Substitutions in a minibinder against a Streblomastix condensin protein

The surface that the binder covers is mostly helical, with leucine and isoleucine side chains set among small polar residues and flanked by charged ones. It belongs to the condensin complex subunit 1 C-terminal domain-containing protein of Streblomastix strix. All structures and binding effects described here are computed predictions, not measurements.

Target sequence: MKECNGLDSIMTLFNANINKESKDLAAISLSHLYRGQEIKDKSHKEIIAYLKTLINDPNEQIKESAKNGLQDLAGNSINKAEIEADGFAIPK

Starting binder sequence: MLRRFRALKRRARRLARRLRRAGLHDLADEAEDFIRVQQRRVEAVLAAGGDEAKLRRIANKLYDIVMFVRILLRHNRRERARARRAGLPPPN

Computed backbone of the complex, before any changes:
């Protein structure tokens, strides 16, 4: 029985909400690792919503990484629709 | 920028080996695959004229993964230590 994959472990760390640094990097890494594939439905809305909050983060590295992550996810039309659902403009 | 990308690639490969030694094989597989994808993207950017902004974005994504894997490995060490103190089998 195959149950584990690396993405589930990262999702668990994201949901554990240990500290901001871990949560930020978990969300960012998930966005890069999906490589434009559809995020599984469990937490996809939560990950996308969290990334959106990071595009205004005072840390310039986090802000830039979140923008890049949203751009990566938007390579998939289902993810893009989710990102843009409430009129959100994907940053350039 | 190629020097930064190459240095990050070496760091990421080293971290992927550490993930595998820690028993986190699915994460190591994801990291190695991510490195290969980014290498292909760098090659494509260079063939198209070597746009520095595009190269920087690729390197920044690899940086994000490097930083996150370091956090994952630190967390894994802490959880293994906790399990040992409690007399429990190691987590994976």
């Amino acid at each position: 029985m195959k149950e584990c994959n690396g993405l589930d472990s990262i999702m668990t760390l994201f949901n554990a909400n240990i500290n901001k640094e871990s949560k930020d990097l978990a969300a960012i890494s998930l966005s890069h690792l999906y490589r434009g594939q559809e995020i599984k439905d469990k937490s996809h809305k939560e990950i996308i919503a969290y990334l959106k909050t990071l595009i205004n983060d005072p840390n310039e590295q986090i802000k830039e990484s979140a923008k890049n992550g949203l751009q990566d996810l938007a390579g998939n039309s289902i993810n893009k629709a989710e990102i843009e659902a409430d009129g959100f403009a994907i940053p350039k | 920028m190629l020097r930064r990308f190459r240095a990050l690639k070496r760091r990421a490969r080293r971290l992927a080996r550490r993930l595998r030694r820690a028993g986190l094989h699915d994460l190591a597989d994801e990291a190695e695959d991510f490195i290969r994808v980014q290498q292909r993207r760098v090659e494509a950017v260079l063939a198209a004229g070597g746009d520095e902004a595009k190269l920087r974005r690729i390197a920044n994504k690899l940086y994000d993964i490097v930083m996150f894997v370091r956090i994952l490995l630190r967390h894994n060490r802490r959880e293994r230590a906790r399990a040992r103190r409690a007399g429990l089998p190691p987590p994976n």

The 92-residue binder meets this surface with its second and third helices. Each variant is built on, and compared with, the best design so far, called the template. Residues belong to the binder unless assigned to the target.

The pair p.Asp26Thr and p.Leu72Met, placed in the starting template, shifts predicted binding favorably. In helix 2, Asp26 rests against target Asn5, whereas Thr26 also reaches target Cys4 and hydrogen-bonds to its backbone. In helix 3, Leu72 only grazes target Leu13, while the longer, flexible methionine settles against target Ser9 and Leu13. Either improvement in fit could explain the gain, and both substitutions enter the template.

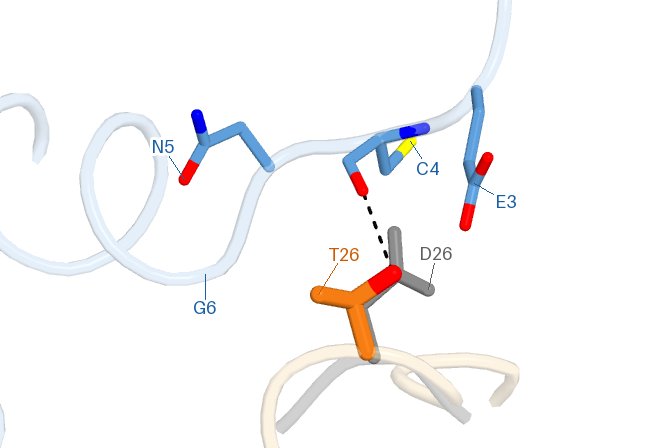
The p.Asp26Thr site, with the old side chain in gray, the new one in orange, and target Glu3, Cys4, Asn5 and Gly6 in blue. Each close-up shows one of several predicted models, with close polar atoms joined by dashes; a bond that most other predictions lack is treated as absent in the text.

In the computational screen, p.Glu30Arg with p.Phe34Pro is predicted to weaken binding greatly. In the template, these helix 2 residues lie against the target, Glu30 on its Tyr34 and Phe34 on its His32 and Leu33. The variant has no reliable bound arrangement. Proline removes the aromatic ring and a helical backbone hydrogen bond, a plausible cause, although the charge reversal may contribute.

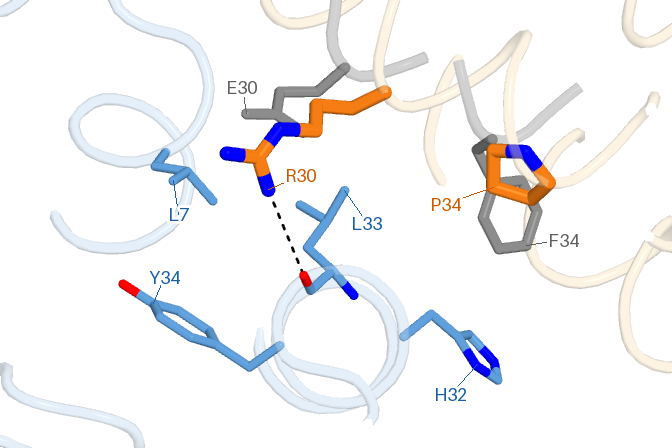
The p.Glu30Arg and p.Phe34Pro sites with target Leu7, His32, Leu33 and Tyr34.

Binding is next assessed for the p.Val37Ile and p.Phe68Tyr variant, which is predicted to bind far less strongly than the template. Position 37, in helix 2, loses only a marginal contact with target Arg35. Phe68, in helix 3, sits among target Ile10, Leu13, Leu25, Ala26 and Ser29. Tyrosine keeps these neighbors and hydrogen-bonds to the backbone of target Ile10, while His75 loses target Leu13. Burying a hydroxyl in this largely nonpolar pocket may cost more than the bond repays.

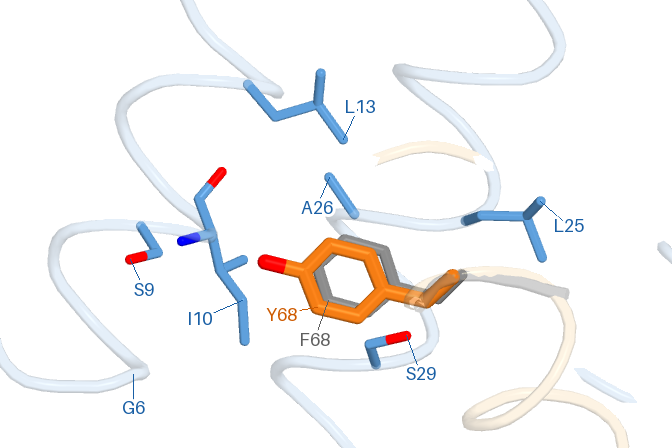
The p.Phe68Tyr site with target Ile10, Leu13, Leu25, Ala26 and Ser29.

For p.Leu27Ile with p.Phe68Val versus the template, predicted binding is about equivalent. Ile27, in helix 2, keeps leucine's contact with target Ile10 and adds target Gly6. The small Val68 reaches only target Leu25 and Ser29, and Met72 shifts from target Leu13 to Ile10. The pocket apparently does not require a ring, though neighbors may compensate. The template stays.

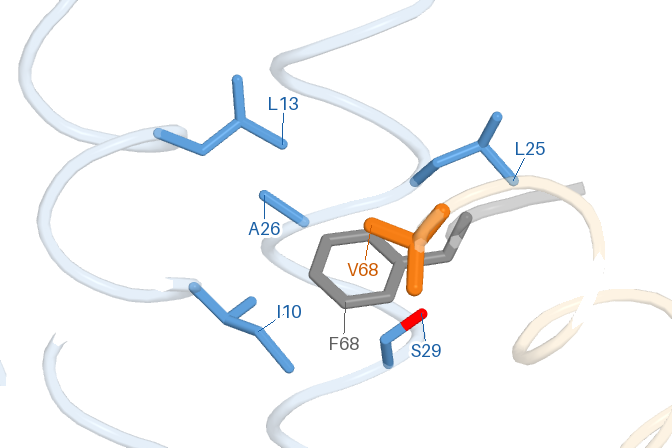
The p.Phe68Val site with target Ile10, Leu13, Leu25, Ala26 and Ser29.

Together, p.Glu30Ala and p.Phe34Ala are predicted to be highly detrimental to binding. The side chains that covered target His32, Leu33 and Tyr34 shrink to methyl groups, and no dependable complex emerges. Because alanine suits helices, the result suggests that these side chains matter in themselves, without separating their roles.

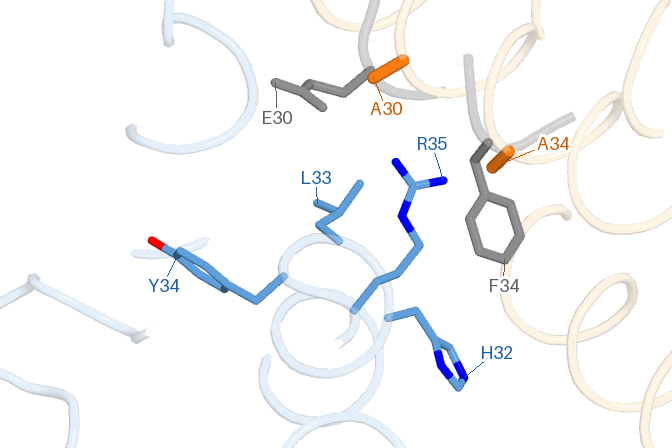
The p.Phe34Ala and p.Glu30Ala sites with target His32, Leu33, Tyr34 and Arg35.

Placing p.Tyr63Lys and p.Ile65Arg in the template shifts predicted binding very unfavorably. Within helix 3, Tyr63 leans on target Gln61 and Ile65 on target Ser29 and Leu33. The variant cannot be confidently placed on the target. A charge where isoleucine covered a leucine is the likelier problem, since burying it means stripping away water.

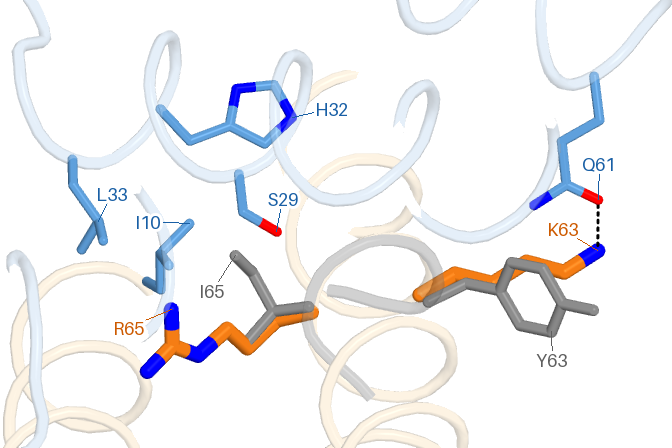
The p.Ile65Arg and p.Tyr63Lys sites with target Ser29, His32, Leu33 and Gln61.

The screen predicts that p.Tyr63Ser, p.Asp64Thr and p.Ile71Thr, all in helix 3, together weaken binding. Ser63 no longer holds target Gln61. Thr64 still touches target Ile28 and His32 but lacks aspartate's hydrogen bonds to target His32 and Ser65. Thr71 retains target Leu13 and lets go of target Glu21 and Ser22. Any of these losses could contribute.

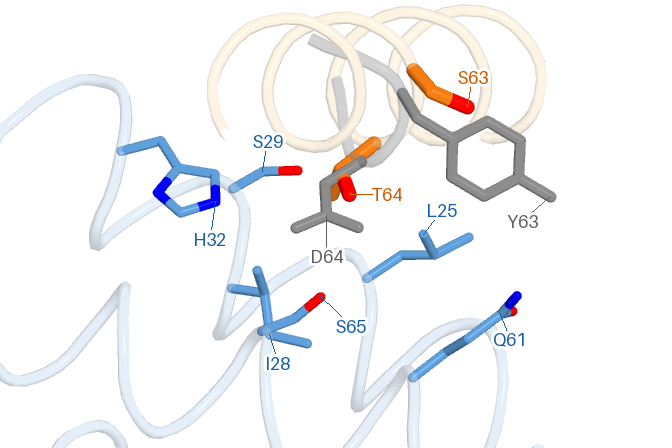
The p.Asp64Thr and p.Tyr63Ser sites with target Ile28, His32, Gln61 and Ser65.

The p.Tyr63Phe and p.Ile71Val variant is expected to bind about as strongly as the template. Phe63 still meets target Gln61, so the tyrosine hydroxyl seems dispensable. The shorter Val71 gives up packing against target Leu13 and Glu21 but keeps target Ser22. A new salt bridge from Arg74 to target Glu21 may offset this. Neither substitution is kept.

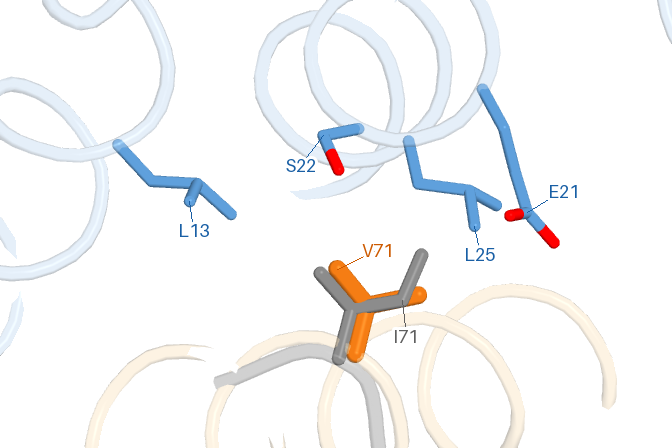
The p.Ile71Val site with target Leu13, Glu21, Ser22 and Leu25.

Comparing p.Phe68Met plus p.Met72Ile with the template gives roughly equal predicted binding. Met68 reaches the same pocket residues as phenylalanine, as suits a flexible nonpolar chain. Ile72 loses target Ser9 and merely brushes target Ile10 and Leu13, at no evident net cost. The template is unchanged.

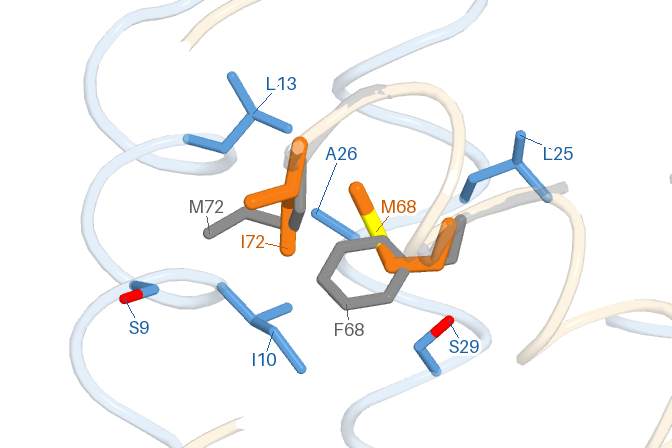
The p.Phe68Met and p.Met72Ile sites with target Ser9, Ile10, Leu13, Leu25, Ala26 and Ser29.

The combination of p.Thr26His, p.Glu30Ile and p.Arg57Tyr is likely detrimental to binding, according to the prediction. His26 keeps target Asn5 but loses the backbone hydrogen bond to target Cys4. Ile30 leaves target Tyr34 for target Gly6, Leu7 and Leu33, while Ile65 loses that same Leu33. In helix 3, Tyr57 turns arginine's faint contact with target Asn68 into packing and hydrogen-bonds to target Asp72. The new contacts seem not to repay those lost.

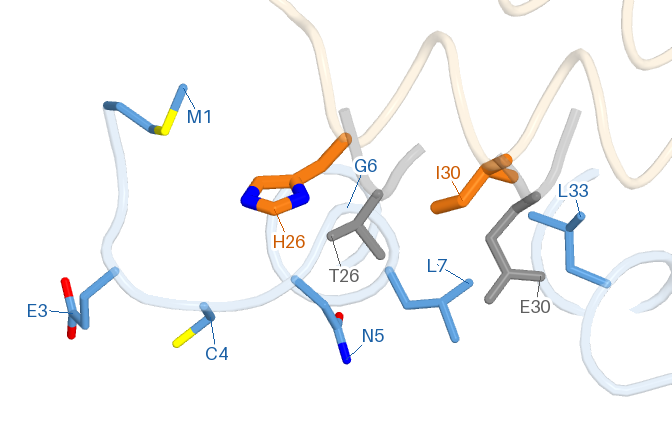
The p.Thr26His and p.Glu30Ile sites with target Cys4, Asn5, Gly6, Leu7 and Leu33.

Introducing p.Arg41Pro and p.Phe68Tyr moves predicted binding sharply for the worse. Arg41, in helix 2, lies near the like charge of target Arg35, but any relief from removing it is hidden because no credible complex forms. Proline may disrupt the helix, and tyrosine again brings a hydroxyl to the nonpolar pocket.

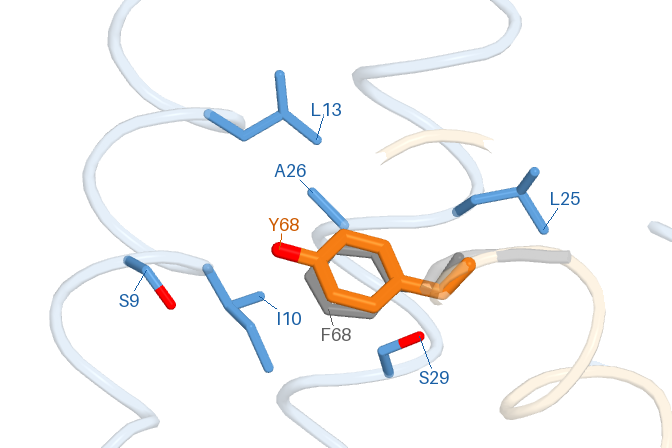
The p.Phe68Tyr site with target Ser9, Ile10, Leu13, Leu25, Ala26 and Ser29.

In the screen, p.Arg41Met with p.Phe68Met is predicted to leave binding essentially unchanged. Met41 removes the like-charge pairing and makes no lasting target contact, while Met68 again covers the pocket. Arg74 gains a salt bridge to target Glu21 and His75 a hydrogen bond to target Ser22, but Ile71 loses target Leu13. The repulsion at position 41 therefore looks minor, and the template stands.

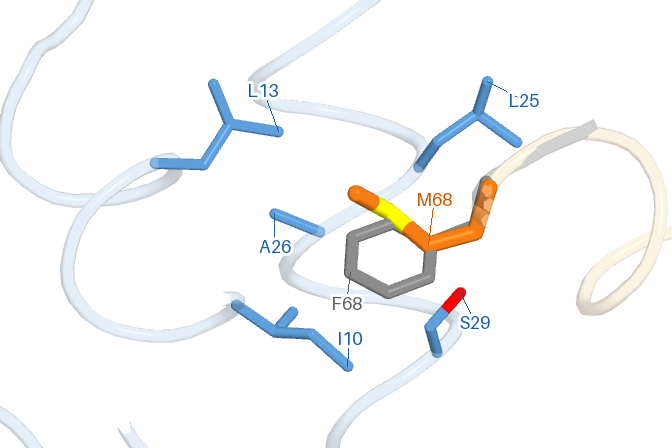
The p.Phe68Met site with target Ile10, Leu13, Leu25, Ala26 and Ser29.

When p.Val37Gln and p.Ile65Arg are assessed together, the variant is predicted to bind much less strongly than the template. Gln37, like valine, hardly reaches target Arg35. Arg65 exchanges isoleucine's packing on target Ser29 and Leu33 for glancing contacts with target Ile10 and Leu33, and both Ile71 and Met72 lose target Leu13. A second large loss with Arg65, beside a different partner, suggests that this site needs a nonpolar residue.

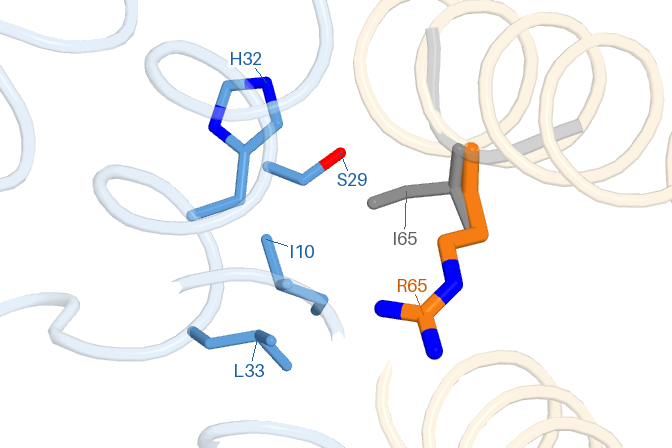
The p.Ile65Arg site with target Ile10, Ser29, His32 and Leu33.

For p.Glu30Asp with p.Tyr63Arg versus the template, predicted binding is stronger. The shorter Asp30 still packs against target Tyr34 and now hydrogen-bonds to it. Arg63 preserves the contact with target Gln61 and adds a hydrogen bond to target Ser65, while Asn60 gains one to target Glu64. Better-placed polar groups at either site could account for the gain. Both substitutions join the template.

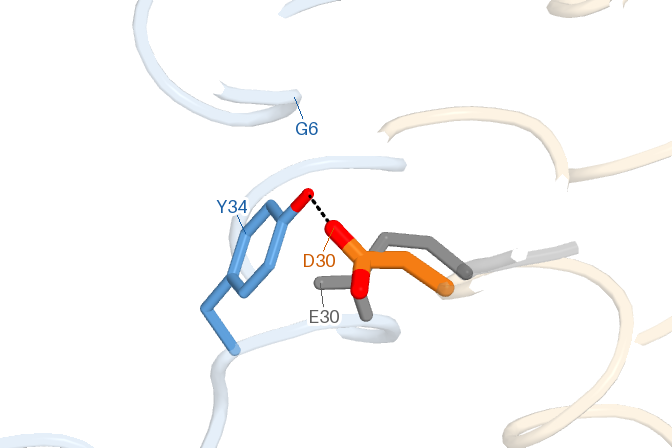
The p.Glu30Asp site with target Gly6 and Tyr34.

Relative to this template, p.Arg41Asn, p.Phe68Met and p.His75Tyr together are predicted to be beneficial for binding. Asn41 removes the charge near target Arg35 without making a steady contact. Met68 holds target Ile10, Leu25 and Ser29 but not Leu13 or Ala26. Further along helix 3, Tyr75 keeps histidine's contacts with target Leu13 and Ile18, and its larger ring also reaches target Ala16. Elsewhere, Met72 gains target Ile10, and the Pro91 backbone hydrogen-bonds to that of target Met1. Similar changes at 41 and 68 were neutral earlier, which points toward Tyr75 without isolating it. All three are carried forward.

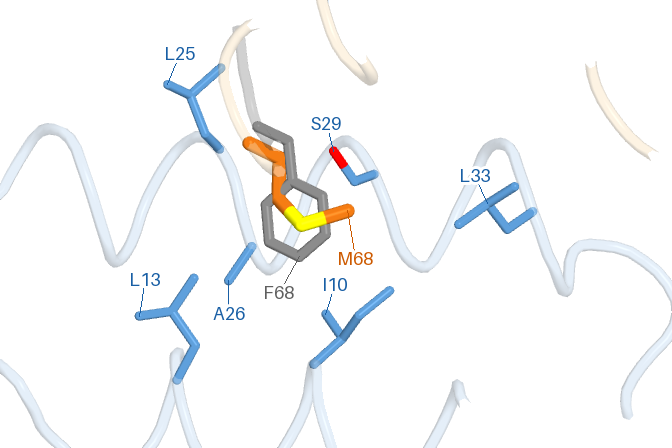
The p.Phe68Met site with target Ile10, Leu13, Leu25, Ala26, Ser29 and Leu33.

Adding p.Phe34Met, p.Arg57Thr and p.Lys61Gln to the template shifts predicted binding strongly downward. The substitutions remove the ring on target His32 and Leu33, the arginine against target Asn68, and the helix 3 lysine that touches target His32 and forms a salt bridge with target Asp72. No trustworthy complex remains. Every variant lacking Phe34 shares this result, though each carries other changes.

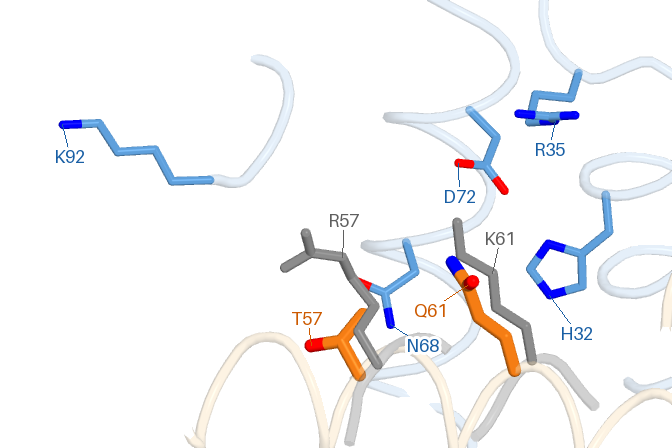
The p.Lys61Gln and p.Arg57Thr sites with target His32, Arg35, Asn68, Asp72 and Lys92.

The best design thus carries p.Asp26Thr, p.Glu30Asp, p.Arg41Asn, p.Tyr63Arg, p.Phe68Met, p.Leu72Met and p.His75Tyr. Its interface is confidently modelled, and its predicted binding is far better than that of the starting design.

Final binder sequence: MLRRFRALKRRARRLARRLRRAGLHTLADDAEDFIRVQQRNVEAVLAAGGDEAKLRRIANKLRDIVMMVRIMLRYNRRERARARRAGLPPPN

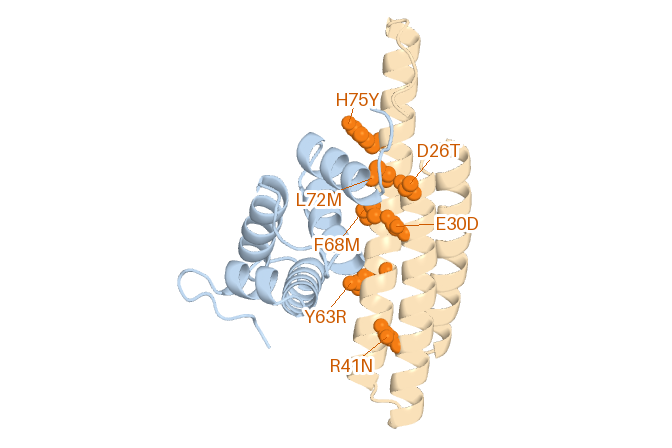
The final complex, with the target in pale blue, the binder in pale orange, and side chains that differ from the start as orange spheres.

The predictions favor a nonpolar center, with Phe34 and Ile65 over target Leu33, and methionine or phenylalanine at 68 in the pocket lined by target Ile10 and Leu25. Ile71, Met72 and Tyr75 extend that cover across target Leu13, with some tolerance at 71 and 72. Around it, they favor hydrogen-bonding side chains: Thr26 by the target's N-terminal loop, Asp30 at target Tyr34, Arg63 and Asp64 at target Ser65, and Lys61 paired with target Asp72. They disfavor replacing Phe34, arginine at 65, tyrosine at 68 and proline within helix 2, although each of these is inferred from variants with more than one substitution.